Nanobody recognition of a Streptomyces helicase associated domain protein

The surface that this nanobody (VHH) covers on its target, a helicase associated domain protein from Streptomyces, consists of alanine-rich helical faces beside a short strand and a proline-containing loop. Charged side chains lie around this largely nonpolar patch.

Target sequence: MSLTHCPKTEKSHAEARKGGSPAFERGLAALAQYKARTGSVGPVSRSHIEVLPDGTQVRLGVFLSNSKSRRAKLSTDKLQQLAAVGLDWAS

Starting binder: QVQLQESGGGLVQPGGSLRLSCAASGSLSSMLFVGWYRQPPGKQREWVATIDSKGNTMYADSVKGRFAISRDNAKNTVYLQMNDLKPEDTAVYYCNAYMRGRMSWGQGTQVTVSS

This is the structural model for those sequences.
């Protein structure tokens, strides 16, 4: 089943799909690993995938691009964690 | 902030073995991953191995099969067992720990592989 059209008819609510917290934690961990490996937090190609020790493949480039473009909606805590790794735009 | 202290470096013959230790000042169980990195003379630092809090490991291709990373939560220590050492393994070895939003580096221990 590969068709992706609109979200199925659920509704619109509110039962949070919990999309943010685990994905944010994986993105932050991948960024920290990338910095440790390369010495820098950027530039990271949008297509870059960082693999964590458990085999999880994190689309780090997408995570960074989306986090930057949506930074006004990130909580203060998330911005502080990103800034602590070294992202200038998160401070 | 967690403080990290490496030990176990030294001079060793090609083909020999060393075990490096990275002792942490805080609980190791709170560290999401701990890694070993090395800086060969005149070269940039490079990644060697990583272990996460569940014990999953990753290795750089150049050390697979020869090095093994492990952790002992009761001793708050991560180890790097280095076997079949080669002259190109000569470097200062550093450990690094990541705890949600924070990274700490040790000060390094010298490994020299030479006849």
């Amino acid at each position: 089943m590969s068709l992706t059209h609109c979200p199925k008819t659920e509704k619109s609510h509110a039962e949070a799909r919990k999309g943010g917290s685990p994905a944010f934690e994986r993105g932050l961990a991948a960024l920290a690993q990338y910095k440790a490996r390369t010495g820098s937090v950027g530039p990271v190609s949008r297509s870059h995938i960082e693999v964590l020790p458990d085999g999880t493949q994190v689309r780090l480039g997408v995570f960074l691009s989306n986090s930057k473009s949506r930074r006004a909606k990130l909580s203060t805590d998330k911005l502080q964690q990103l800034a602590a790794v070294g992202l200038d735009w998160a401070s | 902030q967690v403080q990290l202290q490496e030990s176990g470096g030294g001079l060793v013959q090609p083909g020999g073995s060393l075990r490096l230790s990275c002792a942490a000042s805080g609980s190791l169980s709170s560290m999401l991953f701990v890694g070993w990195y090395r800086q060969p003379p005149g070269k940039q630092r490079e990644w060697v191995a990583t272990i996460d809090s569940k014990g999953n490991t990753m290795y750089a291709d150049s050390v697979k099969g020869r090095f093994a990373i492990s952790r002992d939560n009761a001793k708050n220590t991560v180890y790097l067992q280095m076997n079949d050492l080669k002259p190109e393994d000569t470097a200062v070895y550093y450990c690094n720990a990541y705890m949600r939003g924070r990274m700490s580096w040790g000060q390094g221990t010298q490994v020299t592989v030479s006849s």

Every structure here is predicted, and each verdict on binding comes from a computed assessment of the interface, not from measurement. Residues are numbered sequentially along each chain, not by an antibody scheme. Each trial edits the best binder so far, called the template.

Trial 1. Y98F and M103F alter CDR3, where Tyr98 rests on target Leu28, Ala29 and Ala32, and Met103 on target Ala32 and Lys35. Predicted affinity falls, and the template stands. Both new rings touch target Ala32 and Phe98 keeps Leu28, but their predecessors' other contacts lapse, as does that of binder Trp105 with target Ala36. Thinner coverage of the helix probably explains the loss.

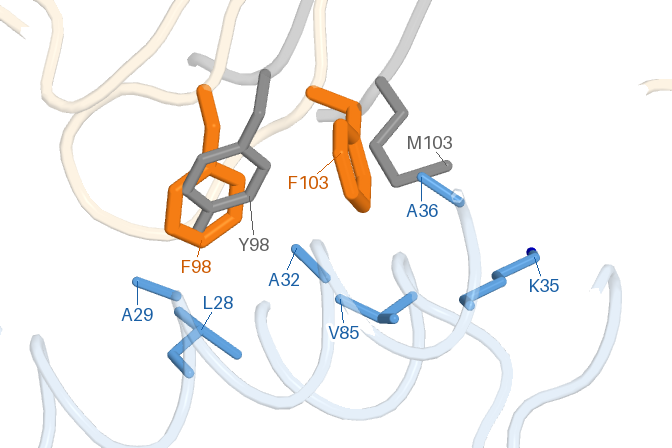
Y98F and M103F beside target Leu28, Ala32 and Lys35, with old side chains gray, new ones orange and target residues blue. Dashes in these pictures mark polar contacts in a single prediction; a bond that most other predictions lack is treated as absent in the text.

Trial 2. F33L replaces a CDR1 ring lying against target Ala29, and S53R a CDR2 serine with no lasting contact. The pair outperforms in silico and is carried forward. Leu33 spans target Ala29 and Pro53, binder Met103 gains target Ala36, and Arg53 has no steady partner. Bridging helix and loop may help, though neither edit is tested alone.

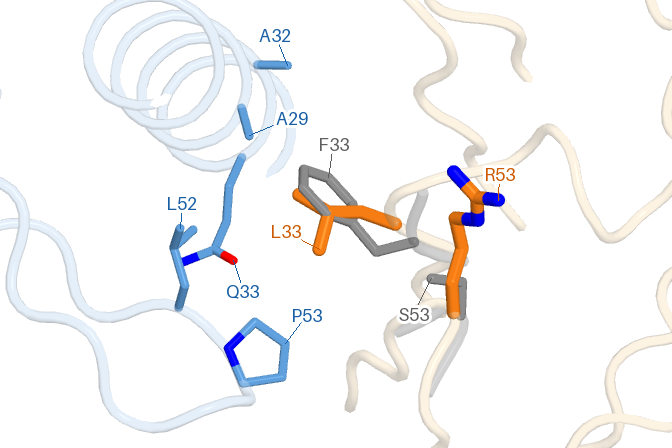
F33L and S53R, shown with target Ala29, Gln33 and Pro53.

Trial 3. D52K reverses the charge of an aspartate that touches target Pro53 and lies near the similarly charged target Asp54. The result is a large predicted loss, and the edit is dropped. No reliable complex emerges. Although lysine might be expected to relieve repulsion, the aspartate's fit or its role in shaping CDR2 may matter more.

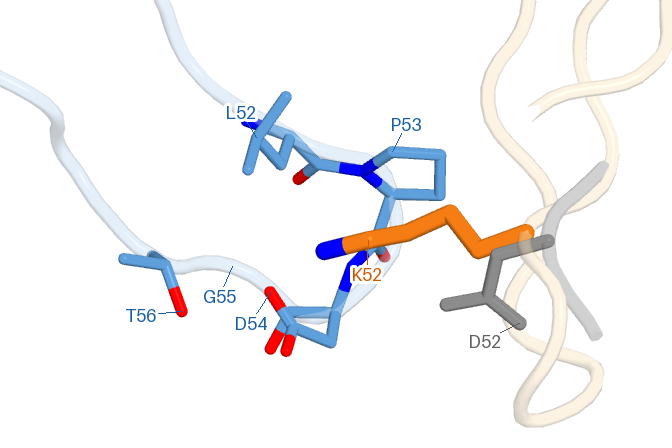
D52K laid onto the template's pose, near target Pro53 and Asp54.

Trial 4. T57H changes a CDR2 threonine that only grazes target Pro53. Predicted binding is essentially unchanged, so the template keeps threonine. Histidine brushes the same proline just as lightly, suggesting a peripheral position.

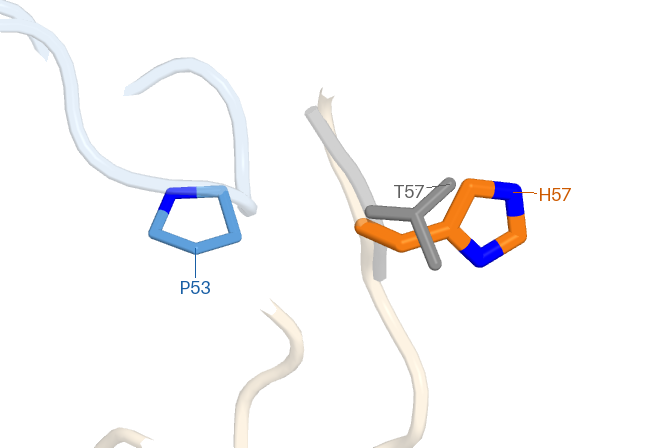
T57H beside target Pro53.

Trial 5. N56S shortens a CDR2 residue resting on target Pro53 and Asp54, while N96Y enlarges a CDR3 residue in marginal contact with target Ala36. The modelled interaction gets much weaker, and both edits are discarded. The binder cannot be placed with confidence. Lost loop packing or crowding by tyrosine could be responsible.

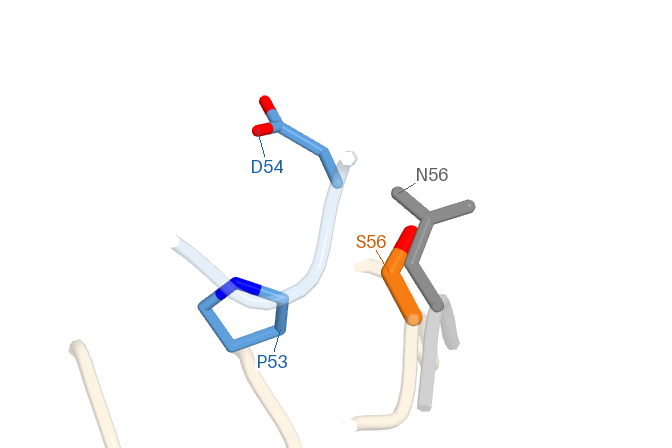
N56S beside target Pro53 and Asp54.

Trial 6. Y98F and M103F return, joined by M99R. In the template, Tyr98 touches target Leu28, Ala29 and Ala32, Met103 touches target Ala32 and Ala36, and Met99 has no stable partner. Predicted affinity rises, and all three edits are kept. Phe98 now lies among target Leu28, Ala32 and Val85, and Phe103 covers target Ala32, Lys35 and Ala36. Binder Leu32 reaches target Ala29, binder Arg53 forms a salt bridge with target Glu25, and binder Gly101 makes a backbone-to-backbone hydrogen bond with target Val85, although binder Tyr37 leaves target Arg37. Arg99 makes no steady contact, so the contrast with trial 1 may reflect its indirect effect on the loop, the edits from trial 2, or both.

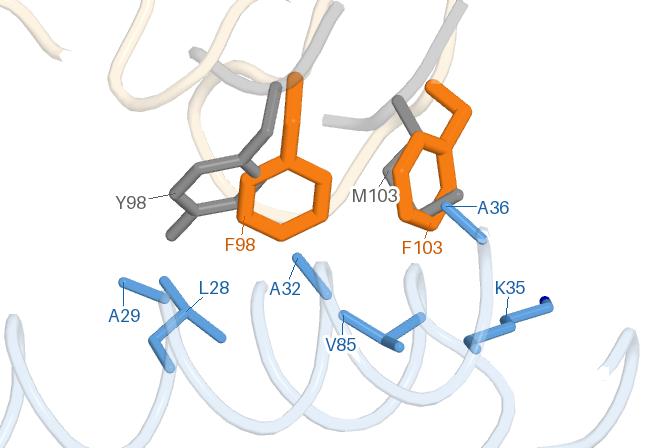
Y98F and M103F with target Leu28, Ala32, Lys35, Ala36 and Val85.

Trial 7. L33R, R53K and G101I involve all three CDRs. Leu33 contacts target Ala29 and Pro53, Arg53 pairs with target Glu25, and Gly101 bonds to the backbone of target Val85. Predicted binding is far weaker, leaving the template in place. With no dependable pose the cause is uncertain, but charge at a nonpolar contact and a branched residue in place of flexible glycine are both plausible liabilities.

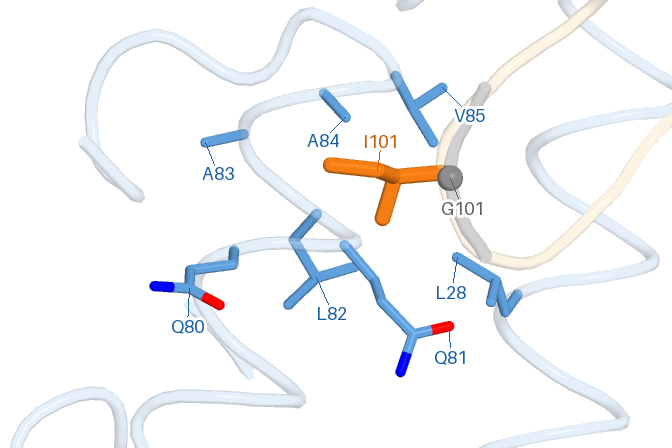
G101I laid onto the template's pose, near target Gln81, Ala84 and Val85.

Trial 8. L32F enlarges the leucine against target Ala29, and F103Y adds a hydroxyl to the ring over target Ala32, Lys35 and Ala36. This variant underperforms badly in silico and is set aside. Its binding geometry is unresolved. Close packing against the helix may leave little room for either addition.

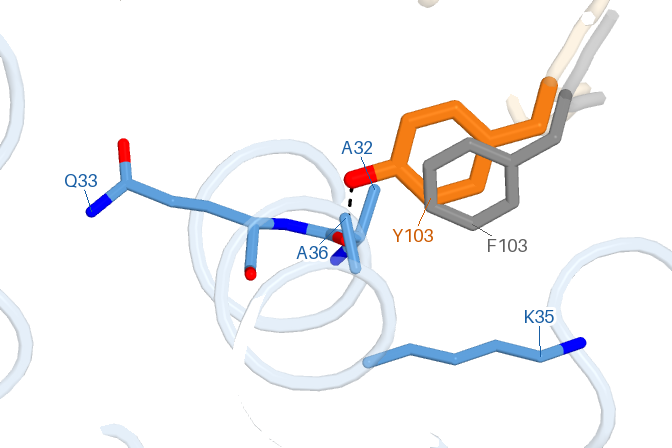
F103Y beside target Ala32, Lys35 and Ala36.

Trial 9. L33G removes the side chain between target Ala29 and Pro53, while R100W replaces a CDR3 arginine that forms a salt bridge with target Asp77 and leans on Gln81. Predicted affinity falls steeply, and neither edit is retained. No trustworthy pose remains, perhaps because a nonpolar contact and a charge pair are removed together.

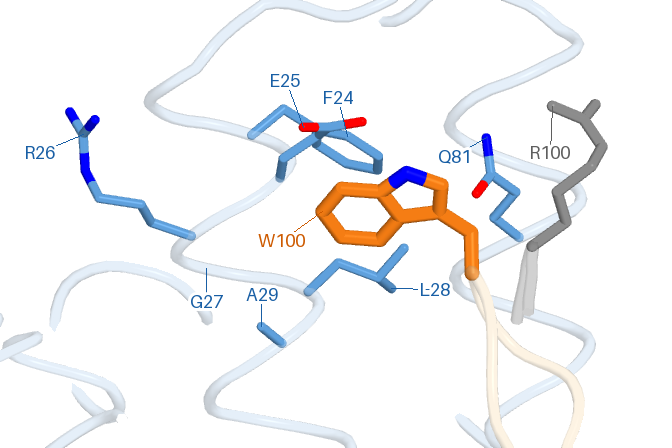
R100W laid onto the template's pose, with target Phe24, Glu25, Leu28 and Gln81.

Trial 10. L32I, M58V and F98I introduce beta-branched side chains. Leu32 touches target Ala29, Met58 in CDR2 lies along target Val51, Leu52 and Pro53, and Phe98 meets target Leu28, Ala32 and Val85. A large predicted loss follows, so the template stays. The variant finds no convincing placement. All three residues remain hydrophobic, which suggests that reach and shape also count.

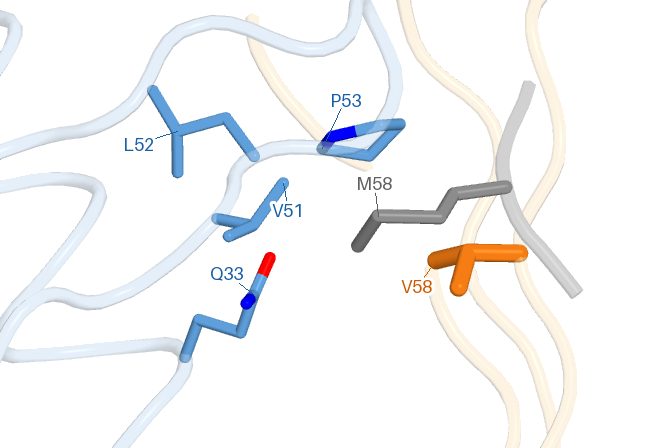
M58V beside target Val51, Leu52 and Pro53.

Trial 11. V34M lengthens a CDR1 residue that has no persistent contact with the target. The modelled interaction gets stronger, and this variant becomes the template. Met34 makes no steady contact either, but binder Leu32 gains target Leu28 and binder Leu33 gains target Gln33. The methionine may adjust packing within the nanobody and so reposition its neighbours.

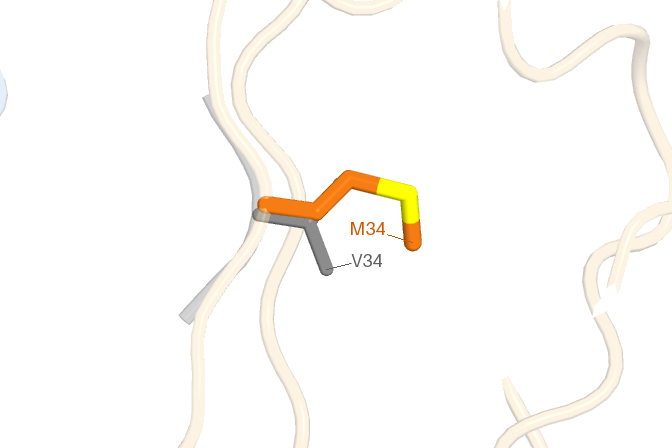
V34M, with no target residue close enough to be drawn.

Trial 12. F98Y restores the hydroxyl on the ring that meets target Leu28, Ala32 and Val85. Predicted binding is much weaker, and phenylalanine stays. Tyr98 hydrogen-bonds to the backbone of target Glu25 and keeps Leu28, but loses Ala32 and Val85. The salt bridge from binder Arg53 and both contacts gained in trial 11 disappear, while binder Trp47 gains target Arg37. Satisfying the hydroxyl appears to cost more than its hydrogen bond returns.

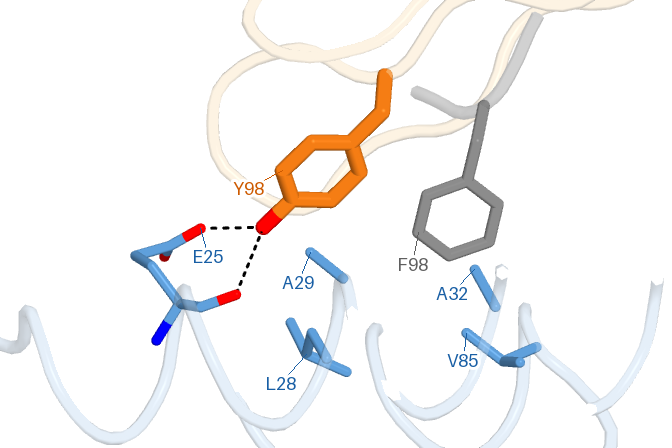
F98Y with target Glu25, Leu28, Ala32 and Val85.

Trial 13. D52E extends the aspartate on target Pro53, R53N replaces the partner of target Glu25, and F98Q puts an amide where the ring meets target Leu28, Ala32 and Val85. Predicted affinity falls sharply, and the set is rejected. The binder docks differently: Glu52 touches target Ala32 and pairs with Lys35, Gln98 hydrogen-bonds to target Gln33, and Asn53 has no steady partner. These polar contacts apparently cannot replace the former arrangement.

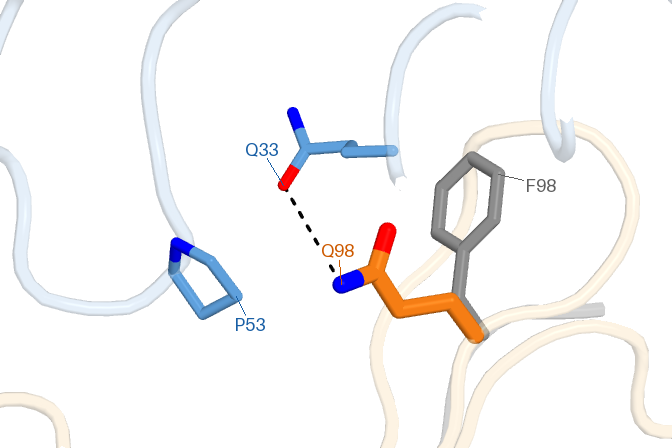
F98Q with the template laid onto the new pose, near target Gln33 and Pro53.

Trial 14. T50Q lengthens a CDR2 residue that sits against target Pro53. The edit brings a large predicted loss and is not kept. Gln50 still touches the proline, while binder Met58 loses target Leu52. Glutamine may disturb its neighbour, but this small change hardly explains the size of the loss.

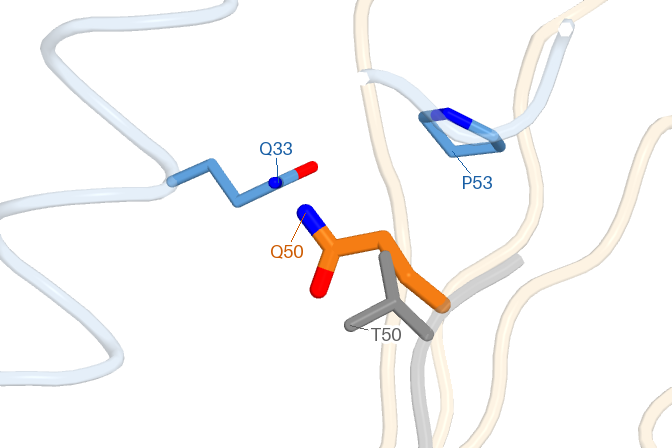
T50Q beside target Gln33 and Pro53.

Trial 15. F98L and F103G replace two CDR3 rings, the first on target Leu28, Ala32 and Val85, the second on target Ala32, Lys35 and Ala36. The modelled interaction gets far weaker, so both rings remain. No pose is well supported, plausibly because too much nonpolar surface has been removed.

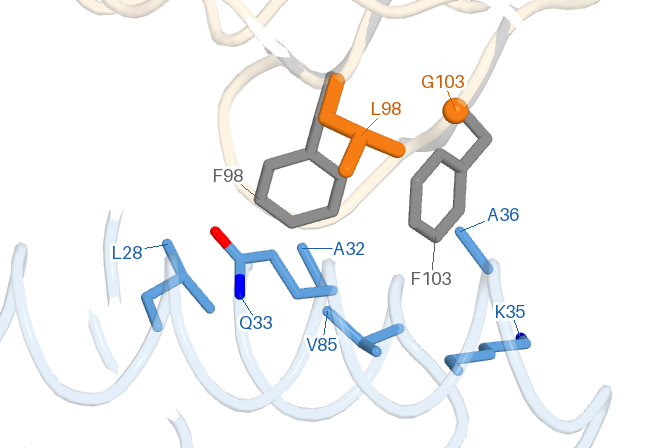
F98L and F103G laid onto the template's pose, with target Leu28, Ala32, Ala36 and Val85.

Trial 16. D52S puts a small neutral residue in place of the aspartate on target Pro53, near Asp54. It underperforms the template by a wide margin in silico and is discarded. The complex cannot be reliably modelled. Serine and lysine both remove the like-charge pairing and both fare poorly, so aspartate may have a structural role that its target contacts do not reveal.

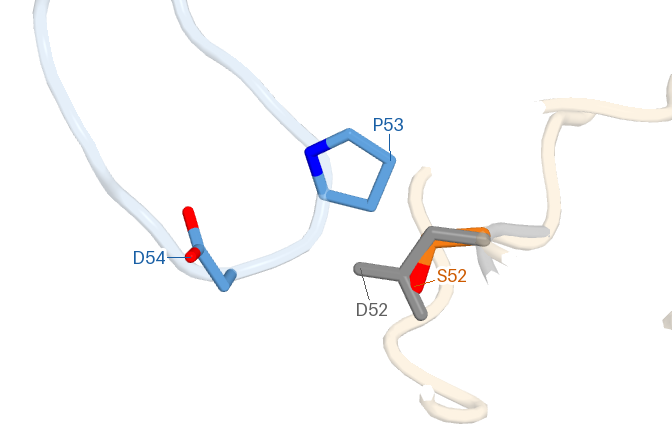
D52S laid onto the template's pose, beside target Pro53 and Asp54.

The best design overall is the template from trial 11, carrying F33L, V34M, S53R, Y98F, M99R and M103F. Its predicted binding is far stronger than that of the starting binder, and its interface is modelled with confidence.

Final binder: QVQLQESGGGLVQPGGSLRLSCAASGSLSSMLLMGWYRQPPGKQREWVATIDRKGNTMYADSVKGRFAISRDNAKNTVYLQMNDLKPEDTAVYYCNAFRRGRFSWGQGTQVTVSS

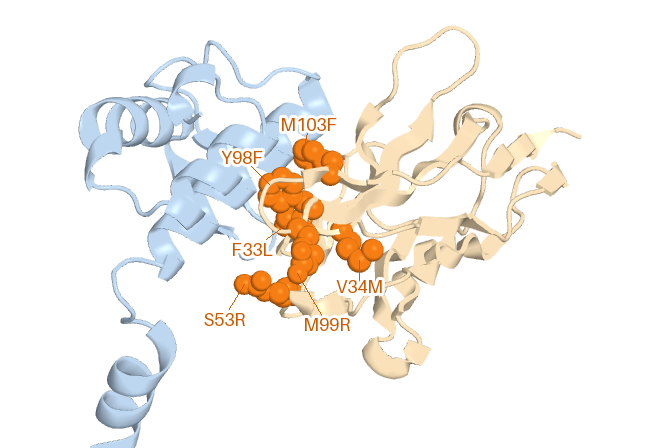
The final complex, with the target pale blue, the binder pale orange and side chains that differ from the start as orange spheres.

On the target's helices, the predictions favor a nonpolar cover made of binder Leu32, Leu33, Phe98 and Phe103, with framework Tyr37 and Trp105 on target Ala36 and binder Met34 helping indirectly. Single edits support Phe98 over tyrosine and Met34 over valine; the other preferences rest on grouped edits or contacts alone. Around target Pro53, the predictions favor compact Thr50 and Asp52, accompanied by polar Asn56 and the long side chain of Met58. At the rim, binder Arg53 and Arg100 pair with target Glu25 and Asp77, and binder Gly101 bonds to the backbone of target Val85.

The predictions argue against a polar group at binder position 98, glutamine at 50, and replacing Asp52 merely because another acid is nearby. They also disfavor combinations that shrink the CDR3 rings, reshape the CDR1 leucines or give up the rim arginines.